# Nanobody replacements against a BolA-like protein

The target is a BolA-like protein from Basidiomycota fungi. Its binding site spans a helical face, the edge of a neighbouring strand and nearby loops.

Target sequence, possibly one domain of the protein: MSSSQPGPVESSIRSKLTELLKPTTLNIANDSSKHKHHAPMRESGGGNGETHFSVEVVSDEFTGKKTIQRHRMINNALAQEFQEGLHALSLNTKTPQEVEAQQ

Starting nanobody: QVQLVESGGGMVQPGGSLRLSCAASGFTFGSYYMHWVRRAPGKGPEWVSTISSDGSETSYADSVEGRFTISRDNAKNTLYLQMNSLKPEDTALYYCAKGIPEDTTIIGDYWGQGTQVTVSS

Modelled complex:
């Protein structure tokens, strides 16, 4: 079997955001090794190496929503993951129209 | 050099109110989204609230919406959380957190020691 399988936190993020947002783009990167020196990670025990992620997500569900409300949708959907060791998400949230306008 | 110092916690009865403050230094406070995060005994962090850099937009976790109000004073480099109608489940160590650049993370880098809020009858 592949040795590059995503861990349980990454898999959960992907599943929940896919269901919530039906995204046209969803890129998830595990950034945890870049942040292991942060005090919150040390205090939290550092879990399974799944504490920090970067997420790029493009979804029509963001239409008419400002960035703060898009982040609220994601924060509420991932509350369990934060409770269980996820410390931070770096979010890039766009509509398909916003992506097209940048081209 | 980033420093975040929370204060204003204490013990209150259910239904009571507290106002938390967070003094910020070591960065350009008015350029960053800011967050409140709390940690209940034996649990991991829980996002509470977010405010935009100029204070014009706010958001709240479902568990506190309608009871808590986040605000900021960029001239004083201070973040606030007004907590009304407090419940025992609000008992936690409350942290303020600075976001990471403009695409801010929800919990981000939180640097304070936290201020304890205890709600018990």
């Amino acid at each position: 079997m592949s040795s590059s399988q995503p861990g349980p936190v990454e898999s959960s993020i992907r599943s929940k955001l896919t269901e919530l947002l039906k995204p046209t783009t969803l890129n998830i990167a595990n950034d945890s090794s870049k942040h292991k020196h942060h005090a919150p990670m040390r205090e939290s025990g550092g879990g399974n190496g799944e504490t920090h992620f970067s997420v790029e997500v493009v979804s029509d569900e963001f239409t008419g929503k400002k960035t703060i409300q898009r982040h609220r949708m994601i924060n509420n959907a991932l509350a369990q993951e934060f409770q269980e060791g996820l410390h931070a998400l770096s979010l890039n949230t766009k509509t398909p129209q916003e992506v097209e306008a940048q081209q | 050099q980033v420093q975040l110092v929370e204060s204003g916690g204490g013990m209150v009865q259910p239904g009571g109110s507290l106002r938390l403050s967070c003094a910020a230094s070591g960065f350009t406070f008015g350029s960053y989204y800011m967050h409140w995060v709390r940690r209940a005994p034996g649990k991991g962090p829980e996002w509470v609230s977010t405010i935009s850099s100029d204070g014009s937009e706010t958001s709240y976790a479902d568990s506190v919406e309608g009871r808590f109000t986040i605000s900021r004073d960029n001239a004083k480099n201070t973040l606030y959380l007004q907590m009304n109608s407090l419940k025992p489940e609000d008992t936690a160590l409350y942290y303020c957190a600075k976001g990471i650049p403009e695409d801010t993370t929800i919990i981000g880098d939180y640097w304070g020691q936290g201020t304890q809020v205890t709600v018990s009858s």

All structures and binding effects here are computed predictions, not measurements. Residues are numbered sequentially along each chain, without an antibody numbering scheme.

At the start, the binder's CDR1 and CDR2 loops gather around target Ile68, its framework meets target Arg72, and its CDR3 loop reaches from target Asn75 and Phe82 to Leu91. Each step modifies the baseline, the best design so far. Replacements are always in the binder.

## Step 1: Glu57Trp and Asp109Thr

What happens when acids in CDR2 and CDR3 become tryptophan and threonine?

Result: The variant is predicted to bind far worse and is dropped. Glu57 forms a salt bridge with target Lys66 and lies against Ile68, while Asp109 only grazes target His38. Losing the charge pair may matter, but the variant cannot be placed reliably.

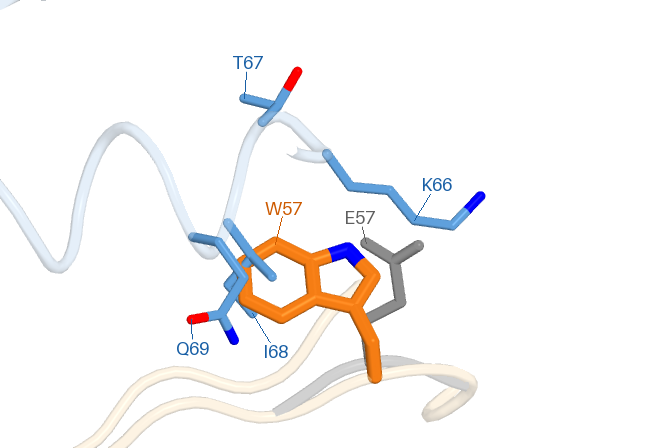
Glu57Trp overlaid on the earlier pose near target Lys66 and Ile68, with the old side chain gray, the new one orange and target residues blue. Only one of the repeated predictions is pictured each time, with dashes for its possible hydrogen bonds; the text follows the consensus of the predictions, so the two can differ.

## Step 2: Thr50Trp

How does tryptophan fare in place of this small CDR2 residue?

Result: The design is far less likely to bind, by the model, so Thr50 stays. Threonine rests against target Ile68. Tryptophan yields no dependable binding arrangement, perhaps because its double ring lacks room.

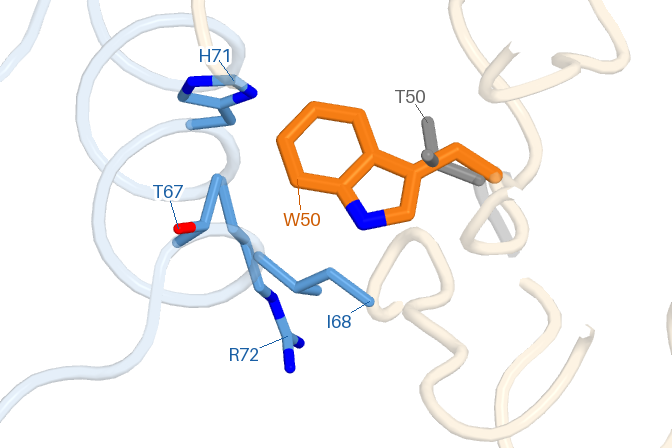
Thr50Trp beside target Ile68, His71 and Arg72.

## Step 3: Tyr33Trp

What does a larger aromatic side chain do in CDR1?

Result: The modelled interface improves, and Trp33 enters the baseline. Tyrosine contacts target Ile68, whereas tryptophan also reaches Thr67 and His71. Its broader ring probably covers more of the helix surface.

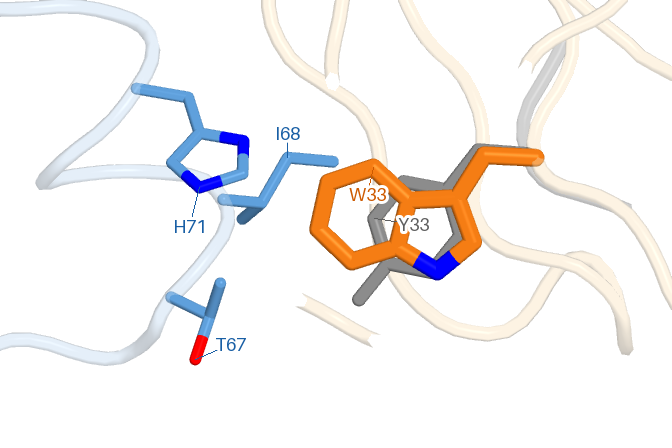
Tyr33Trp with target Thr67, Ile68 and His71.

## Step 4: Ile100Gly and Asp103Gly

What follows from removing two CDR3 side chains?

Result: This is a better predicted binder, and both glycines carry forward. Position 100 has no persistent target contact in either form. Asp103 leans on target Thr67 and hydrogen-bonds through its backbone to His71, while Gly103 only brushes them. These contacts do not explain the gain, though glycine may let the loop bend more easily.

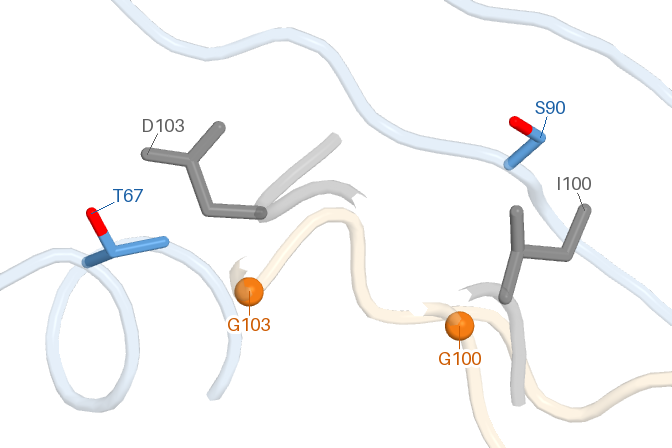
Asp103Gly and Ile100Gly, shown with target Thr67 and Ser90.

## Step 5: Glu57Tyr

How does the design respond to tyrosine at this CDR2 position?

Result: A much weaker binder is expected, and the baseline stands. Neutral tyrosine cannot reproduce glutamate's salt bridge to target Lys66, and no reliable complex emerges. Lost charge, added bulk or both could be responsible.

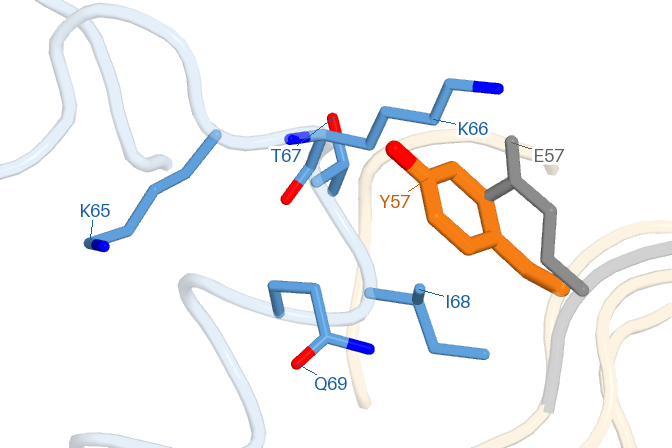
Glu57Tyr overlaid on the earlier pose near target Lys66, Ile68 and Gln69.

## Step 6: Glu57Asp and Ile107His

What about a shorter acid in CDR2 together with histidine in CDR3?

Result: The pair is predicted to bind better and joins the baseline. Asp57 keeps the salt bridge to target Lys66 and the contact with Ile68. His107, like isoleucine, sits against target Phe82, but adds a hydrogen bond to Asn75. Target His71 also gains a bond to the binder's Gly103 backbone and contact with binder Ile106. The added bonds plausibly help, though neither replacement is tested alone.

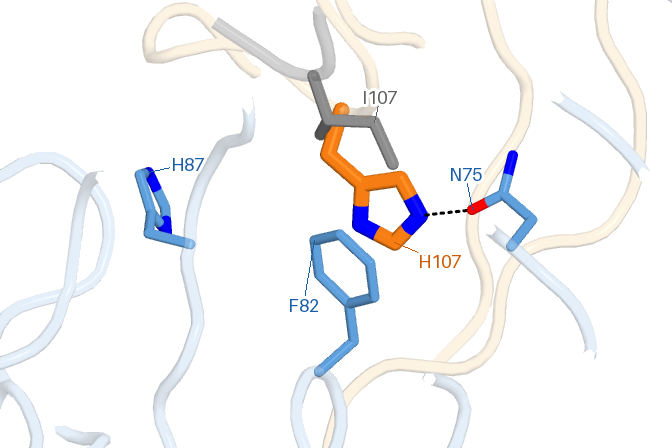
Ile107His among target Asn75, Phe82 and His87.

## Step 7: Ser52Asn and His107Ile

What if CDR2 takes an asparagine while CDR3 returns to isoleucine?

Result: The modelled interface deteriorates, and neither replacement is kept. Position 52 skims target Ile68 either way. Ile107 still meets target Phe82 but cannot hydrogen-bond to Asn75, a possible cause. Binder Pro45 and Ile106 lose contact with target Gln83 and Phe82 respectively, although the binder's Asp62 backbone gains a bond to target Asn76.

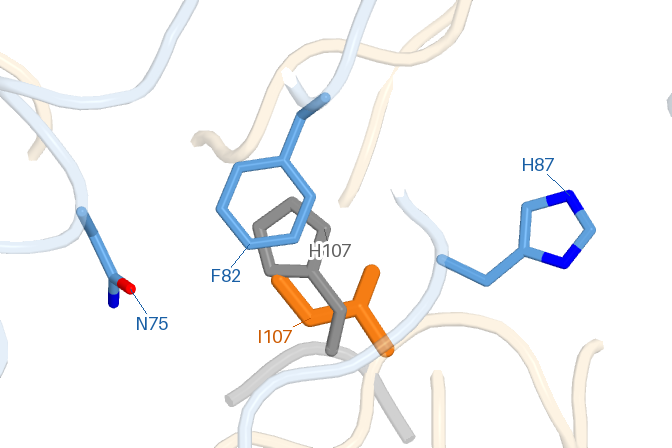
His107Ile with target Asn75, Phe82 and His87.

## Step 8: Thr105Leu and Gly108Tyr

How do two larger side chains fare in CDR3?

Result: They make a poorer predicted binder and are set aside. Leu105 settles against target Ser90 and Leu91, on a strand that threonine hardly reaches. Tyr108 meets target Phe82, but glycine's backbone bond to target His87 disappears, as does the bond from binder Gly103 to target His71. The new packing apparently fails to offset disturbance to the loop.

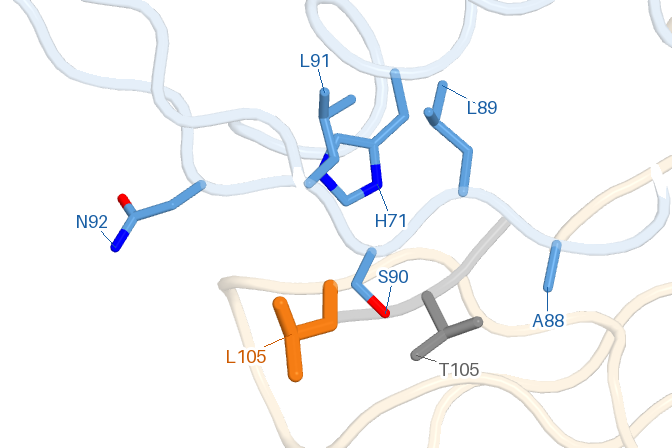
Thr105Leu beside target Leu89, Ser90 and Leu91.

## Step 9: Ile106Thr

What does a smaller, polar residue do in the middle of CDR3?

Result: Binding is predicted to be worse, so Ile106 remains. Isoleucine nestles among target His71, Ile74, Asn75, Phe82 and Leu91. Threonine keeps the backbone pairing with target Leu89 and adds another hydrogen bond there, but loses His71, Ile74 and Phe82. Filling this largely nonpolar pocket seems worth more than the extra bond.

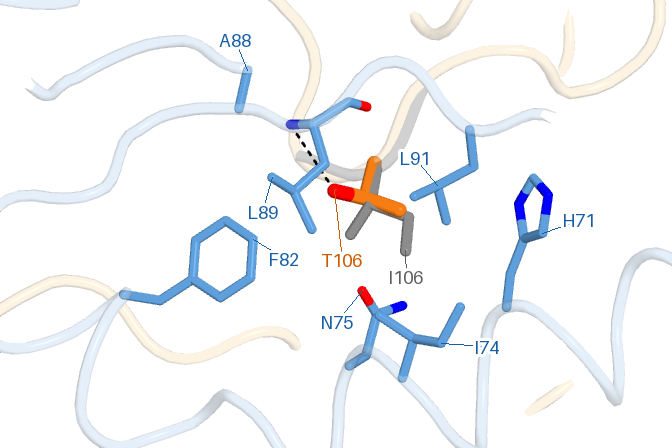
Ile106Thr among target Ile74, Phe82, Leu89 and Leu91.

## Step 10: Ile106Phe

And what does an aromatic ring do at the same position?

Result: This variant is less likely to bind, by the model, and is discarded. Phenylalanine loses isoleucine's pocket contacts and backbone pairing, merely grazing target Leu89. Binder Gly108 loses its bond to target His87, although binder Arg39 gains a salt bridge to target Glu43. The ring is probably too large or rigid for the pocket.

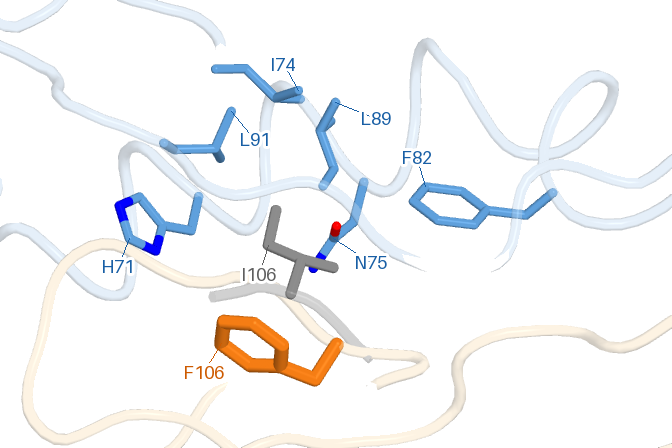
Ile106Phe with target Ile74, Phe82, Leu89 and Leu91.

## Step 11: Asp109Ser

What comes of exchanging this CDR3 acid for serine?

Result: The design is expected to be a weaker binder, and Asp109 stays. In this baseline, aspartate hydrogen-bonds to target His35 and His52 and lies against His38. Serine only brushes His35 and His38, and binder Gly108 loses its bond to target His87. A short hydroxyl apparently cannot bridge the histidines as a carboxylate does.

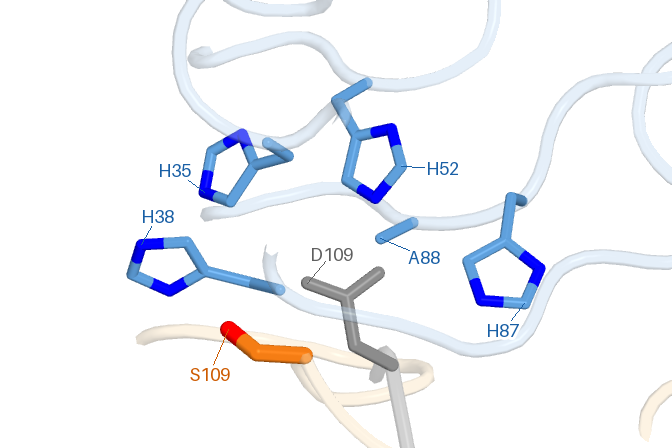
Asp109Ser near target His35, His38 and His52.

## Step 12: Asp57Lys and Gly103Tyr

What is the effect of reversing a CDR2 charge and adding a ring to CDR3?

Result: The variant is a far poorer predicted binder, leaving the baseline unchanged. Asp57 pairs with target Lys66, and the Gly103 backbone bonds to target His71. The new lysine may repel Lys66 and tyrosine may crowd the loop, but there is no trustworthy structure to check either idea.

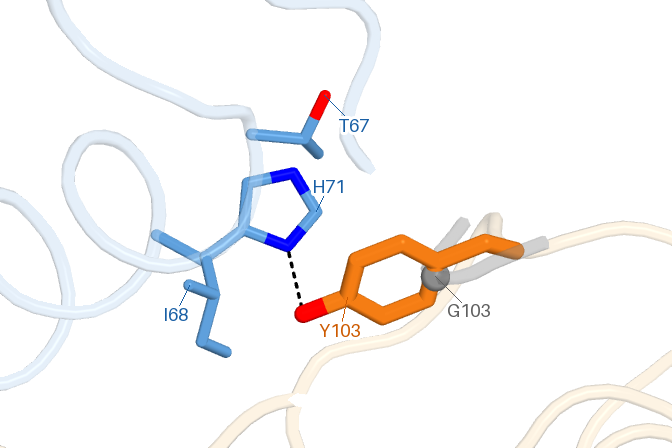
Gly103Tyr beside target Thr67, Ile68 and His71.

## Step 13: Thr104Asp

How does an acid compare with threonine at this CDR3 position?

Result: It is predicted to bind worse, so Thr104 is retained. Both residues make the same backbone-to-backbone hydrogen bond with target Leu91, leaving the difference unexplained by contacts.

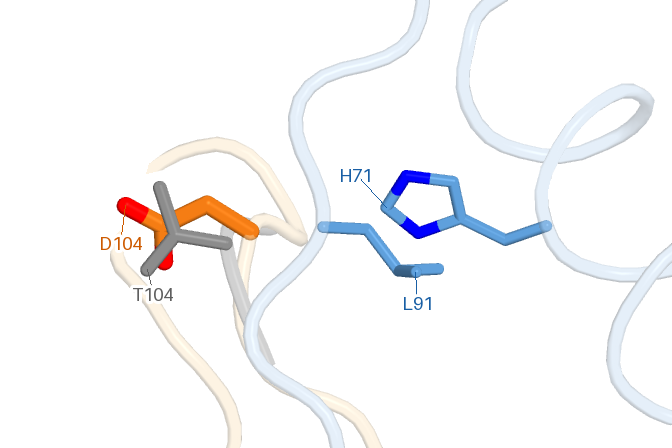
Thr104Asp with target His71 and Leu91.

## Step 14: Thr104Trp and Thr105Ile

What if both neighbouring CDR3 threonines become hydrophobic residues?

Result: The modelled interface deteriorates, and both threonines stay. Trp104 loses the backbone bond to target Leu91, while position 105 remains only loosely in touch with the strand. Binder Ile106 parts from target His71 and Leu91, and binder Asp109 loses its bond to target His35, suggesting that the loop shifts.

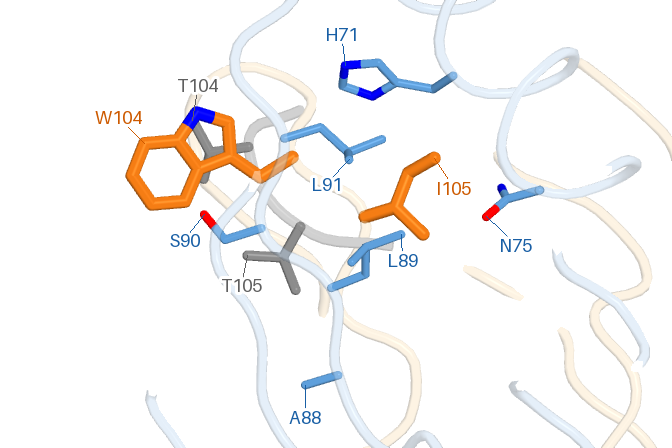
Thr104Trp and Thr105Ile near target His71, Leu89, Ser90 and Leu91.

## Step 15: Ser59Thr and Gly108Asn

What do modest enlargements in CDR2 and CDR3 bring?

Result: Predicted binding is far worse, and neither carries forward. Position 59 keeps its contacts with target Ile68 and Arg72. Asn108 bonds to the backbone of target Leu89, replacing glycine's bond to His87. Binder Thr104 and Ile106 lose their backbone pairing with target Leu91 and Leu89, so asparagine may be displacing the loop from the strand.

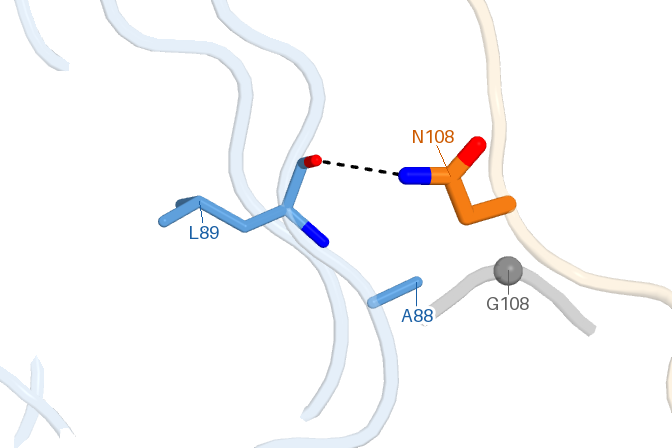
Gly108Asn beside target Ala88 and Leu89.

## Step 16: Asp57Gln and Gly108Lys

How does a neutral amide in CDR2 combine with lysine in CDR3?

Result: By the model, binding becomes much less likely, and the baseline holds. Gln57 touches target Lys66 and Ile68 without a salt bridge. Lys108 loses glycine's bond to target His87, and binder Gly103 and Thr104 lose theirs to target His71 and Leu91. Either replacement could contribute.

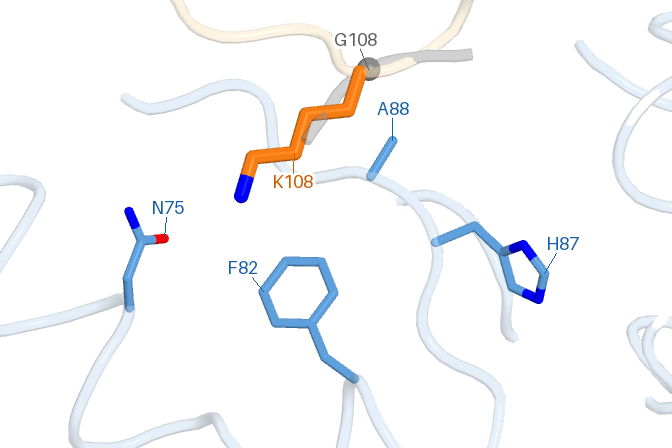
Gly108Lys near target Asn75, Phe82 and His87.

## Step 17: Asp57Tyr and Tyr110Ser

What happens when CDR2 gains a tyrosine and CDR3 gives one up?

Result: A far weaker binder is expected, so both replacements are dropped. They remove the acid that pairs with target Lys66 and the ring that rests on target His38. The variant's placement is too uncertain to reveal new contacts, but the outcome echoes Glu57Tyr alone.

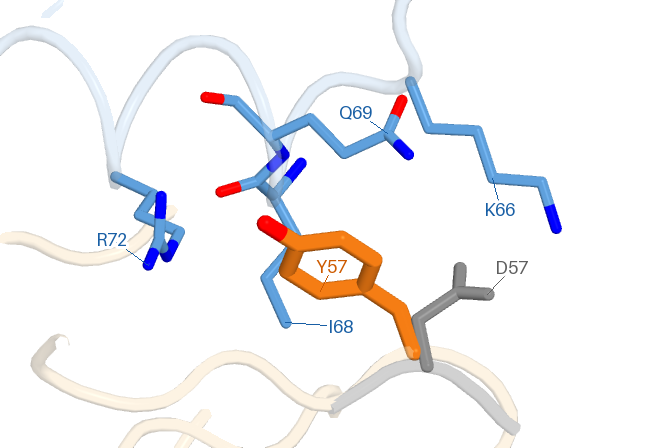
Asp57Tyr overlaid on the earlier pose near target Lys66, Ile68 and Arg72.

## Step 18: Thr104Ile and Asp109Ser

How do isoleucine and serine fare together in CDR3?

Result: The modelled interface deteriorates sharply, and the baseline is kept. Ile104 loses the backbone bond to target Leu91 and only skims Ser90, while Ser109 has no lasting contact with the target histidines. Asp109Ser alone costs less, suggesting that Thr104Ile adds to the loss.

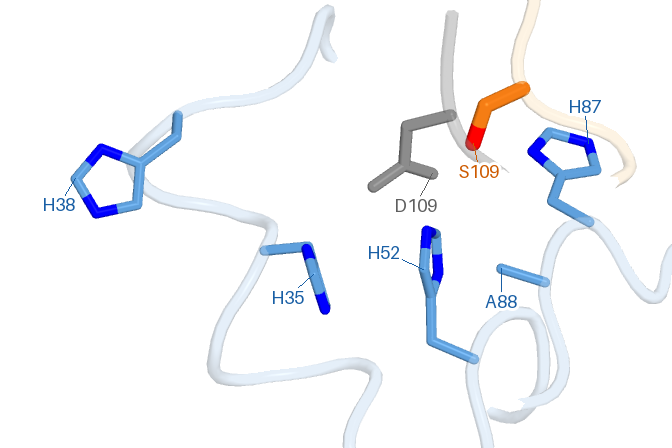
Asp109Ser with target His35, His38, His52 and His87.

## The resulting design

The best design is that of step 6, carrying Tyr33Trp, Glu57Asp, Ile100Gly, Asp103Gly and Ile107His. It is predicted to bind far better than the start, with moderate confidence in its modelled interface.

Final sequence: QVQLVESGGGMVQPGGSLRLSCAASGFTFGSYWMHWVRRAPGKGPEWVSTISSDGSDTSYADSVEGRFTISRDNAKNTLYLQMNSLKPEDTALYYCAKGGPEGTTIHGDYWGQGTQVTVSS

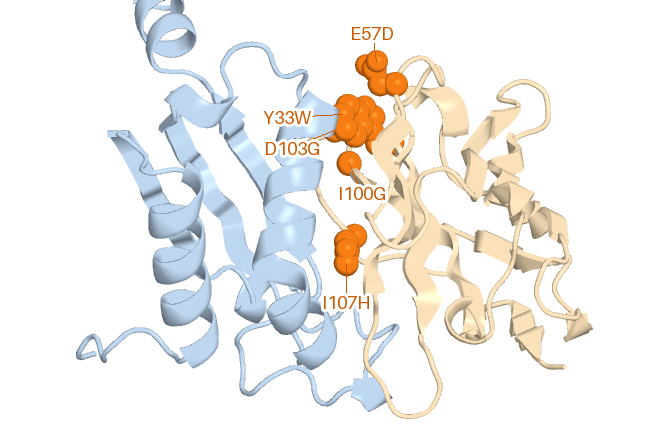
The whole final complex, with the target pale blue, the binder pale orange and side chains that differ from the start as orange spheres.

## What does this target want from a binder?

On the helical face, the predictions favor a broad aromatic at binder position 33 and a small residue at 50, both against target Ile68, plus an acid at 57 facing target Lys66. The framework contributes too: binder Trp47 lies against target Arg72 and Asn75, and binder Asp62 and Glu65 form salt bridges with that arginine, although none of these is varied.

In CDR3, they favor isoleucine at 106 to fill the nonpolar pocket and aspartate at 109 to engage target His35 and His52. Threonine is preferred at 104, where the backbone pairs with the target strand. Histidine at 107, reaching target Asn75 and Phe82, and glycines at 100, 103 and 108 also belong to the favored pattern, though their support comes only from paired replacements.

The predictions argue against bulk at 50, an aromatic or other non-acidic residue at 57, a small polar or aromatic residue at 106, and probably a side chain at 108. They favor preserving CDR3's backbone hydrogen bonds over adding side-chain contacts at their expense.